# Recognition of a DUF952 protein by a nanobody

The target was a DUF952 domain-containing protein from an Armatimonadota bacterium, and the sequence used may represent one domain of it.

Target sequence: MESLYHITTGRDWEAAVASDTPYTLSTLGKTLDEVGFIHCSFAGQVARIANHFYRDQTGLVLLTIDPARLQSPVKVESVAGTDEQFPHLYGPLHPEAVVSCQEFAPGPDGVFTFGVRSES

The site combined helices, strands and loops, with aromatic and aliphatic side chains among charged ones. The binder was a nanobody (VHH) of 119 residues.

Starting sequence: QVKLQESGGGLVQPGESLTLSCAVSVRIAIFSMMGWYRQAPGKQREMVASIGIFGDAKYLDSVKGRFTVSRDNTKNTVKLQMNSLKPEDTAIYYCNAVERLRGGDYDYWGQGTQVTVSS

Here is the predicted structure of the unmutated complex.
């Protein structure tokens, strides 16, 4: 499975790292307990999610997740309202699965962009 | 507490237009789907329009081309533009939102707003 991505705030991620505890938030202020999974994205979905749901927010970071280091299952599924499938992490996100945490902000035109090089 | 509040209903003549609005007490980005349902007296509630997280809309066949649904994630509102209204559009219109939570999809409903198109 290719890398997974999660958009969150630097504050929320730093809190998990500082306490050396699993991250248990999902999307837009919802928790893992409330939703049942942590909402993640594949590389090609990141910018679209950011531009639809995060344009009014600051202090964001983009977590890059190595699925081979996850301790909980990932289910690729859709939700009501779209046929597009997203990877959902059914359990806490442990910091050792996160291989990168980078500041994530829109460009000067107010638009988020994201892309990765292909691997072989 | 999620609260949905409809507005914009009323009494109109055939061929006129109305815009329904649904104000939501939380960020609507948490809902995978939102939309409008209607219920006339003695009839089952039916979906009129739905709109997904990326703005893809679906419509009841009898309203296609006349009604337009939109969602504004920054203003936390969903709107239904109703053009060329007909007497058969008379109903209570309900705003709906669907949230994926532990245990499945959960529906939230507003109190409804009356639309009456005179015959």
């Amino acid at each position: 499975m290719e890398s997974l991505y999660h958009i969150t705030t630097g504050r929320d991620w730093e809190a998990a790292v500082a306490s050396d505890t699993p991250y248990t938030l999902s999307t837009l202020g919802k928790t893992l307990d409330e939703v049942g999974f942590i909402h993640c994205s594949f590389a090609g979905q990141v910018a679209r999610i950011a531009n639809h749901f995060y344009r009014d927010q600051t202090g964001l970071v983009l977590l890059t997740i190595d699925p081979a280091r996850l301790q909980s299952p990932v289910k690729v599924e859709s939700v009501a309202g779209t046929d597009e499938q997203f990877p959902h992490l059914y359990g806490p996100l442990h910091p050792e699965a996160v291989v990168s945490c980078q500041e994530f902000a829109p460009g000067p035109d107010g638009v988020f962009t994201f892309g990765v090089r292909s691997e072989s | 507490q999620v609260k949905l509040q409809e507005s914009g209903g009323g009494l109109v003549q055939p061929g006129e237009s109305l815009t329904l609005s649904c104000a939501v007490s939380v960020r609507i980005a948490i809902f995978s789907m939102m939309g409008w349902y209607r219920q006339a007296p003695g009839k089952q509630r039916e979906m009129v329009a739905s709109i997904g997280i990326f703005g893809d809309a679906k419509y009841l066949d009898s309203v296609k081309g006349r009604f337009t649904v939109s969602r504004d994630n920054t203003k936390n509102t969903v709107k239904l533009q109703m053009n060329s209204l007909k007497p058969e559009d008379t109903a209570i219109y309900y705003c709906n939102a669907v949230e994926r939570l532990r245990g499945g999809d959960y529906d939230y409903w507003g109190q409804g707003t009356q639309v009456t198109v005179s015959s």

Both chains are numbered sequentially, without an antibody numbering scheme. Every structure and outcome described here came from computation, and none from a measurement of binding.

In the starting model, the binder's CDR1 loop touched target Leu28, Phe53, Asp56 and the loop from Val79 to Gly81. CDR2 lay against the target helix bearing Ile49 and His52, while CDR3 reached target Lys30, Glu77 and the stretch from Asp33 to Phe37. Each candidate was made from the incumbent, the best design up to that point, and compared with it.

## Contacts across the three loops

R102G, in CDR3, was computed to be strongly unfavorable. Arg102 had hydrogen-bonded to the backbone of target Asp33, paired its main chain with Glu34 and Val35, and rested on Gly36. The candidate could not be placed reliably on the target. Glycine can still form backbone bonds, so the missing side chain or added flexibility may have been responsible.

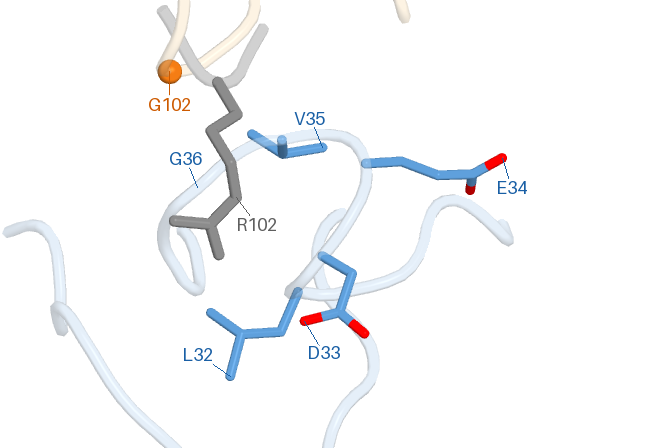
R102G beside target Leu32 to Gly36, with the old side chain in gray, the new residue in orange and target residues in blue. In every panel, a dashed line is a polar contact in that particular model; the text goes by what most predictions agree on, which may be fewer bonds.

With I53V, in CDR2, the modelled interface deteriorated sharply. Ile53 had packed against target Phe53 and Thr82, and no dependable pose emerged with valine. Removing a single carbon may have loosened that packing, although the contacts hardly explained so large an effect.

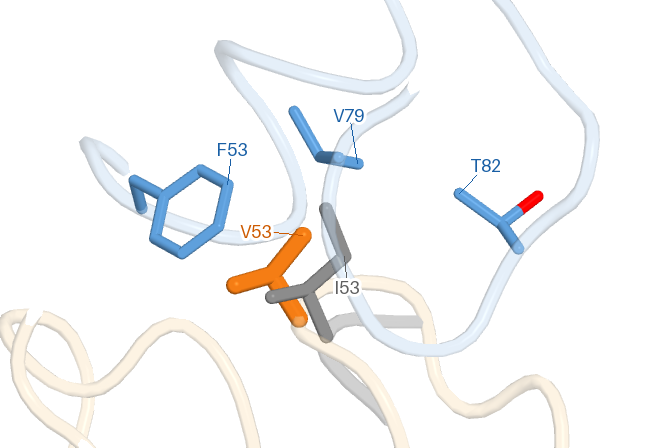
I53V with target Phe53, Val79 and Thr82.

The CDR3 mutation E99Q was computed to be highly unfavorable. Glu99 had formed a salt bridge with target Lys30, and its neutral counterpart left the binding mode uncertain. Because glutamine is similar in size, the charge probably mattered in this starting arrangement.

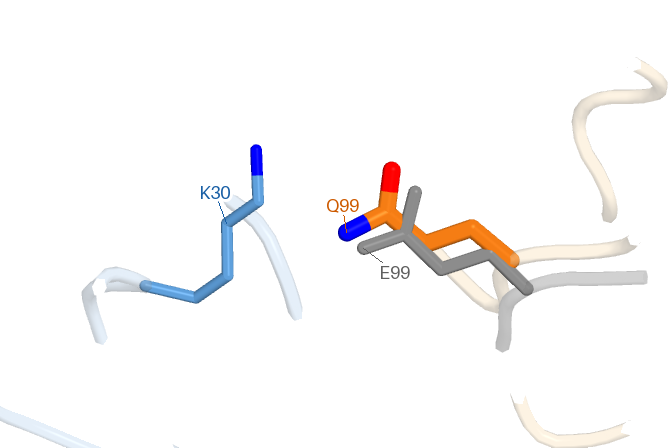
E99Q with target Lys30.

When S32R in CDR1 was combined with L101F in CDR3, the modelled interface deteriorated greatly. Ser32 had touched target Val79 and hydrogen-bonded to the Ala80 backbone, whereas Leu101 had only grazed target Glu34 and Val35. No convincing complex was predicted. Either larger side chain could have caused crowding.

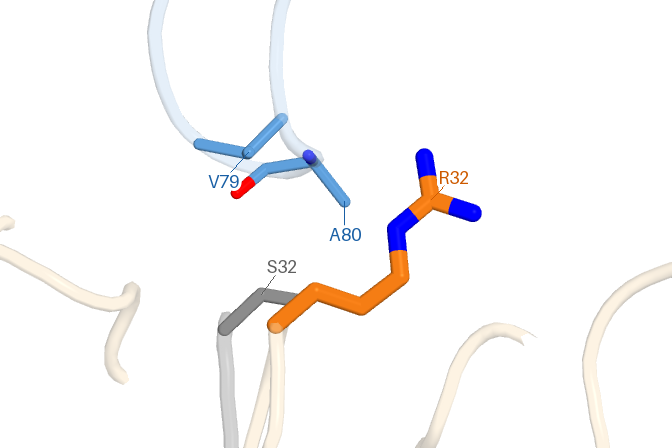
S32R with target Val79 and Ala80.

A candidate carrying F54V in CDR2 and E99N in CDR3 was computed to be very unfavorable. Phe54 had lain against target Arg48, Ile49, His52 and Phe86, a broad surface for valine to cover, and asparagine could not reproduce the salt bridge to target Lys30. The pose was unresolved, and the two effects could not be separated.

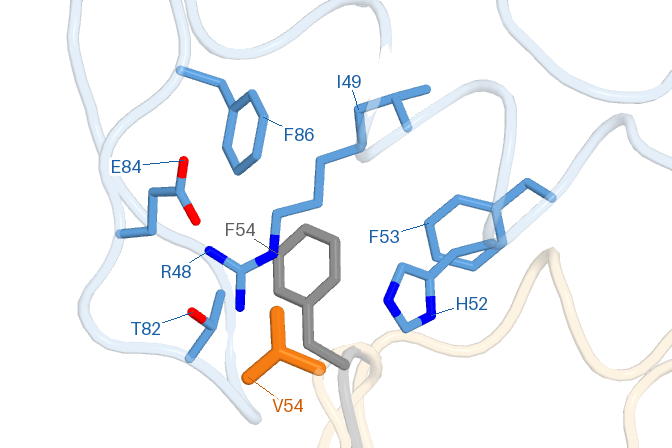
F54V laid onto the earlier pose, with target Arg48, Ile49, His52 and Phe86.

## CDR1 and the surface beneath it

The modelled interface improved with F31S. Phe31 had made no consistent target contact, whereas serine packed against target Val79. Binder Arg27 gained contacts with target Leu28 and Lys30, and binder Ile30 with target Thr27, while binder Ala29 and Ser32 gave up their earlier contacts. Removing a bulky ring may have let the loop settle differently. This candidate became the incumbent.

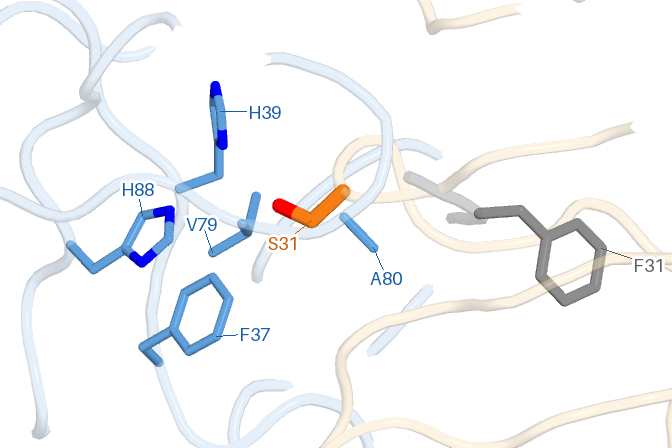
F31S, with the old binder laid onto the new pose, near target Phe37, His39, Val79 and His88.

A29N was computed to be favorable and was also carried forward. Ala29 had touched target Lys30, and the longer, polar asparagine lay against target Phe37 instead. Elsewhere, binder Arg102 lost a salt bridge that it had made with target Asp33 in the incumbent. An amide can pack against an aromatic ring, but this was only a tentative explanation for the gain.

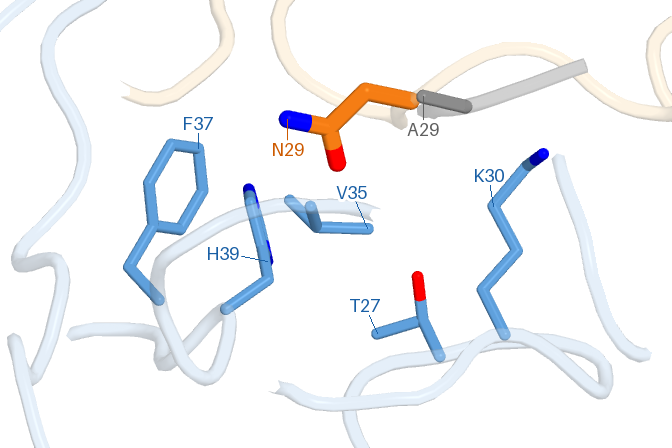
A29N with target Thr27, Lys30, Val35, Phe37 and His39.

After I28K, the modelled interface deteriorated severely. Ile28 had scarcely reached target Lys30, whereas lysine packed against target Leu28 in a shifted pose. Binder Arg27 lost its hold on target Leu28 and Lys30, although binder Ser32 and Glu99 regained contacts. The new charged side chain may have disturbed the seating of CDR1.

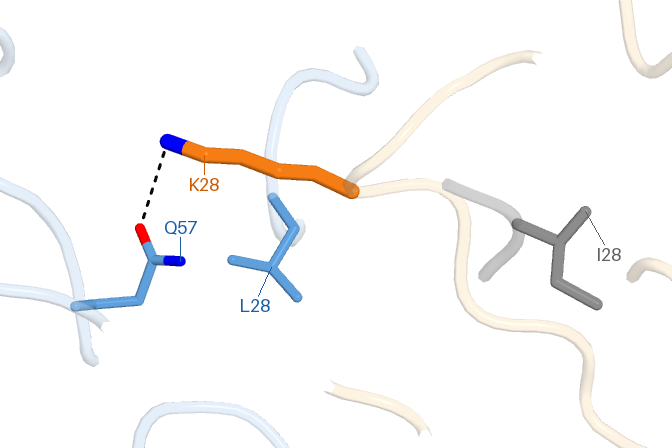
I28K, with the old binder laid onto the new pose, near target Leu28 and Gln57.

## The Phe53 patch and the surfaces at Val79 and Val35

Together, I53M in CDR2 and D105G in CDR3 were computed to be strongly unfavorable. Ile53 had contacted target Phe53 and Phe86, and methionine exchanged Phe86 for Val79. Asp105 had packed against target Val79 and hydrogen-bonded to the Ala80 backbone, but glycine made no lasting contact. Either change could have accounted for the decline.

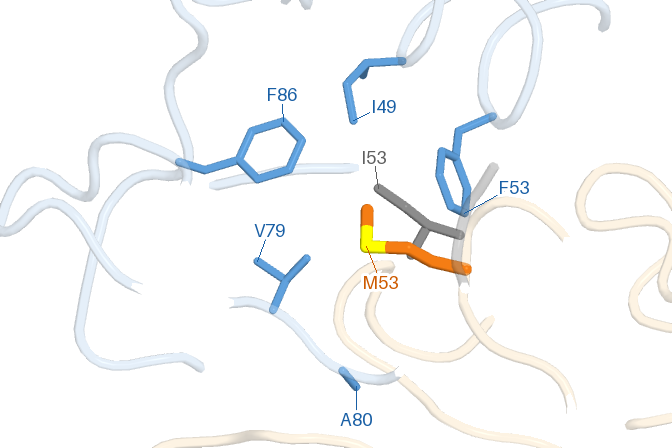
I53M with target Ile49, Phe53, Val79, Ala80 and Phe86.

R102V caused the modelled interface to deteriorate sharply. Valine kept the main-chain pairing with target Val35 and the packing against Gly36, but lacked arginine's hydrogen bond to the Gly36 backbone. Binder Met33 and Val98 also lost contact with target Thr82 and Val79, respectively. Backbone pairing alone appeared insufficient at this CDR3 position.

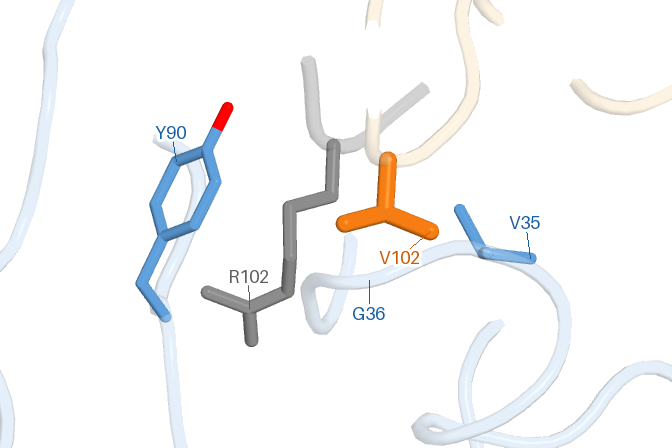
R102V with target Val35, Gly36 and Tyr90.

The pairing of I30L in CDR1 with D105Q in CDR3 was computed to be unfavorable. Leucine retained isoleucine's contacts with target Thr27, His39, Ile49 and Phe53 and added Leu28. Glutamine lost aspartate's contacts with target Val79 and Ala80. That loss offered a plausible cause, but a cost from leucine's different branching could not be excluded.

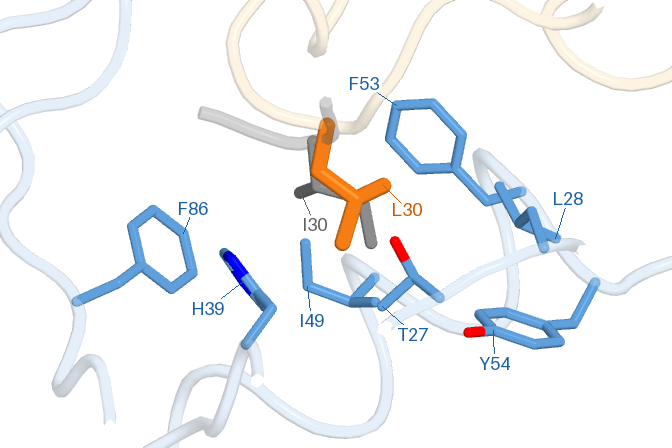
I30L with target Thr27, Leu28, His39, Ile49 and Phe53.

E99Y left the modelled interface essentially unchanged in quality, and the incumbent stayed. By this stage Glu99 only brushed target Val79 and had no salt bridge to Lys30, and tyrosine found no steady partner. Gains and losses elsewhere apparently balanced. The contrast with E99Q suggested that this CDR3 charge mattered only while it had a partner.

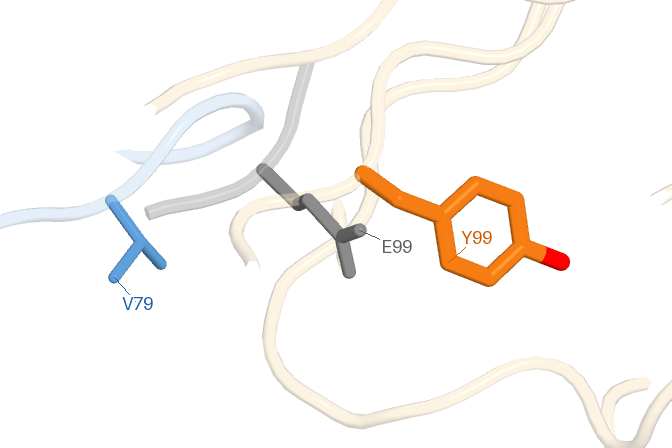
E99Y with target Val79.

In CDR1, S32Y was computed to be unfavorable. Serine had made only glancing contact with target Val79 and Thr82, and tyrosine was similarly marginal at target Lys30. Its neighbors changed more: binder Arg27 and Ser31 lost hydrogen bonds to target Lys30 and His88, respectively. The ring may have displaced the loop, although the same bonds had disappeared without penalty in E99Y.

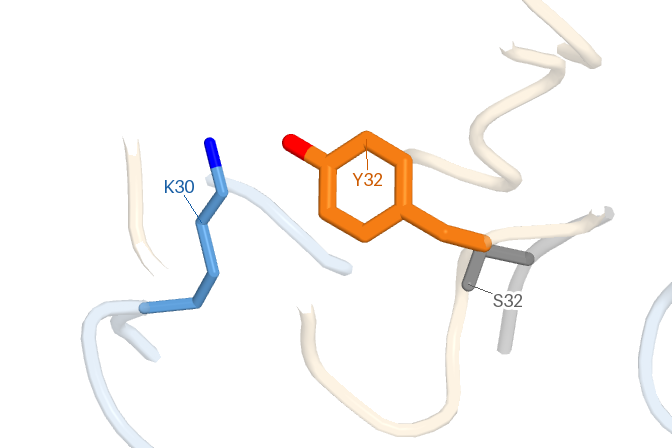
S32Y, with the old binder laid onto the new pose, near target Lys30.

With M33P, at the adjacent position, the modelled interface deteriorated. Methionine had rested on target Gly81 and Thr82, whereas proline contacted Val79 and Thr82. Since packing persisted, proline's restricted backbone or shorter reach may have suited this target loop less well.

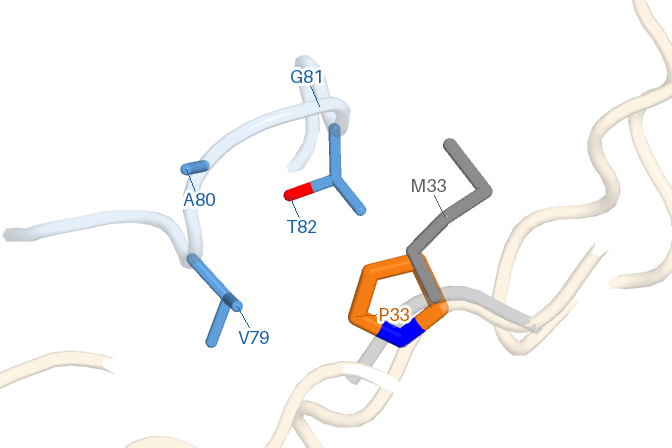
M33P with target Val79, Ala80, Gly81 and Thr82.

R102S, in CDR3, was computed to be unfavorable. Serine preserved the main-chain pairing with target Val35 and the contact with Gly36, and made a hydrogen bond to the Val35 backbone in place of arginine's bond to Gly36. This polar contact might explain why serine cost less than valine, although it did not match arginine.

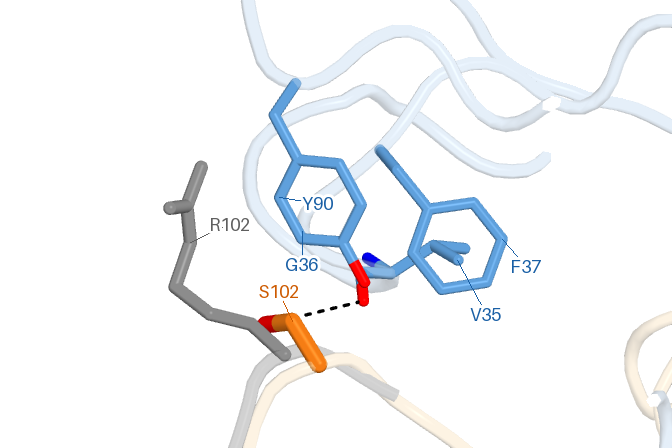
R102S with target Val35, Gly36, Phe37 and Tyr90.

## CDR2 at the helix and CDR3 alongside

When I53P and F54L were introduced together in CDR2, the modelled interface improved, and the candidate became the incumbent. Proline kept isoleucine's contacts with target Phe53 and Phe86. Leucine kept phenylalanine's contacts with target Arg48, Ile49, His52, Glu84 and Phe86, and added a backbone hydrogen bond to His52. Binder Lys58 gained a salt bridge with target Asp83, although binder Asp56 approached the like charge of target Glu84.

The pair may have reshaped the loop to fit the helix, but neither mutation could be credited alone. The contact between binder Asn29 and target Phe37 vanished, as it had in many rejected candidates, so it seemed dispensable.

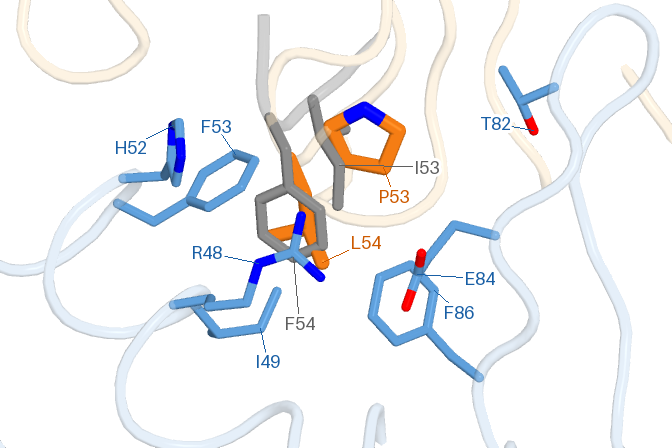
I53P and F54L with target Arg48, Ile49, His52, Phe53, Glu84 and Phe86.

The CDR3 pair L101F and D105P was computed to be highly unfavorable. Leu101 had packed against target Val35, and Asp105 had engaged target Val79 and Ala80. The candidate had no trustworthy placement. Added bulk at 101 or a constrained backbone without the aspartate at 105 could each have disrupted the loop.

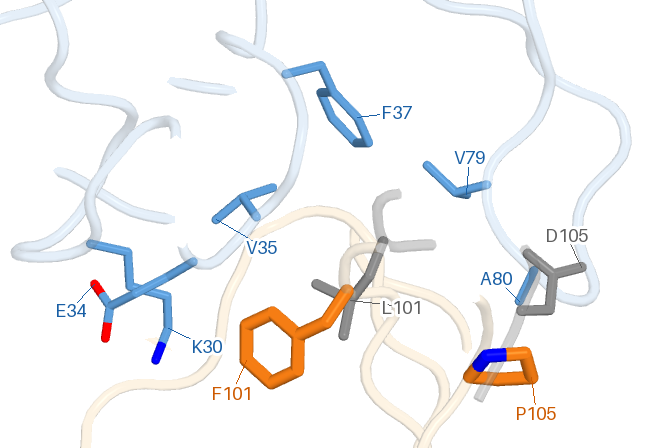
L101F and D105P with target Glu34, Val35, Phe37, Val79 and Ala80.

The modelled interface deteriorated with P53M. Methionine touched target Phe53 and Phe86, just as proline had, but binder Arg27 lost its salt bridge to target Asp56, and binder Ile30 lost contact with target Ile49. Relief of the like-charge approach to target Glu84 did not compensate. With Leu54 held constant, the result suggested that proline contributed through its shape or rigidity.

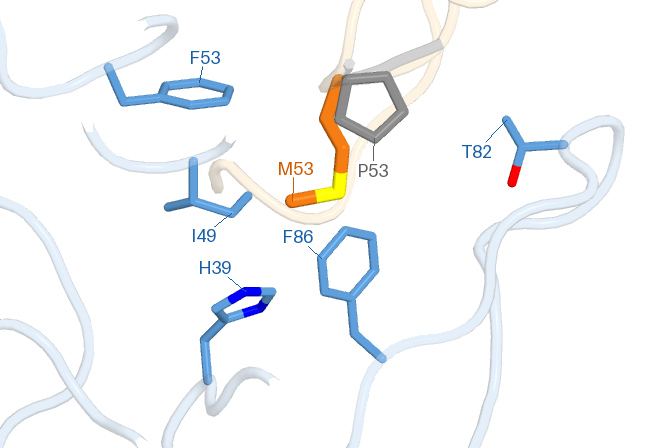
P53M with target His39, Ile49, Phe53, Thr82 and Phe86.

Combining P53V with the reversion L54F was computed to be unfavorable. Both positions kept their packing partners, but the backbone hydrogen bond to target His52 disappeared, as did the salt bridge from binder Lys58 to target Asp83. This again pointed to loop geometry and the polar contacts it allowed.

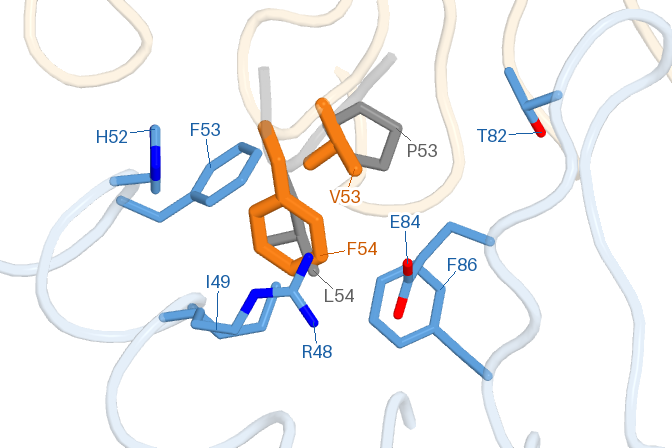
P53V and L54F with target Arg48, Ile49, His52, Phe53, Glu84 and Phe86.

## The interface as a whole

The best design carried A29N, F31S, I53P and F54L. Its modelled interface was greatly improved over the start, although it was predicted with only moderate confidence.

Final sequence: QVKLQESGGGLVQPGESLTLSCAVSVRINISSMMGWYRQAPGKQREMVASIGPLGDAKYLDSVKGRFTVSRDNTKNTVKLQMNSLKPEDTAIYYCNAVERLRGGDYDYWGQGTQVTVSS

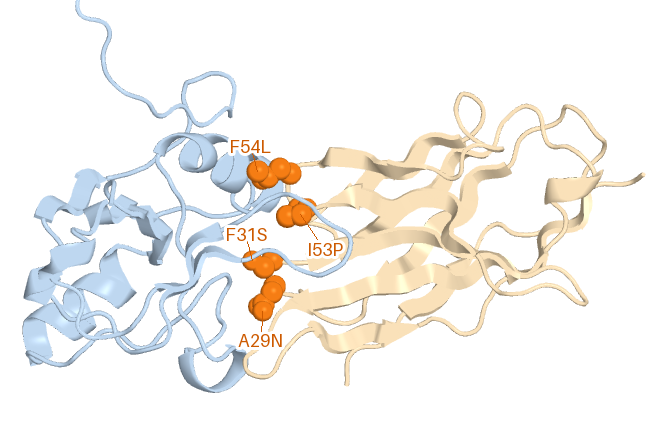
The final complex, with the target in pale blue, the binder in pale orange and side chains that differ from the start as orange spheres.

The predictions favored a binder that covered the target's Ile49, Phe53 and Phe86 patch with aliphatic side chains: isoleucine at 30, proline at 53 and leucine at 54. In CDR1, they favored a small polar residue at 31, where serine finally hydrogen-bonded to target His39 and His88, and methionine at 33 against target Thr82. Asparagine was preferred to alanine at 29, without a lasting contact to explain why. Binder Arg27 and Lys58 supplied positive charges opposite target Asp56 and Asp83.

In CDR3, the predictions favored arginine at 102, with its backbone paired to target Val35. Binder Arg100, which was never varied, packed against target Phe37 and Val79 and formed a salt bridge with Glu77. Binder Asp105 appeared worth keeping against target Val79 and Ala80, although it was only ever replaced alongside another mutation.

The predictions disfavored lysine at 28, bulky residues at 32, proline at 33, valine or methionine at 53, and short side chains at 102. Phenylalanine at 101 and valine at 54 were suspect, but appeared only in pairs. Removing the charge at 99 was costly while it paired with target Lys30 and tolerated once that pairing had gone.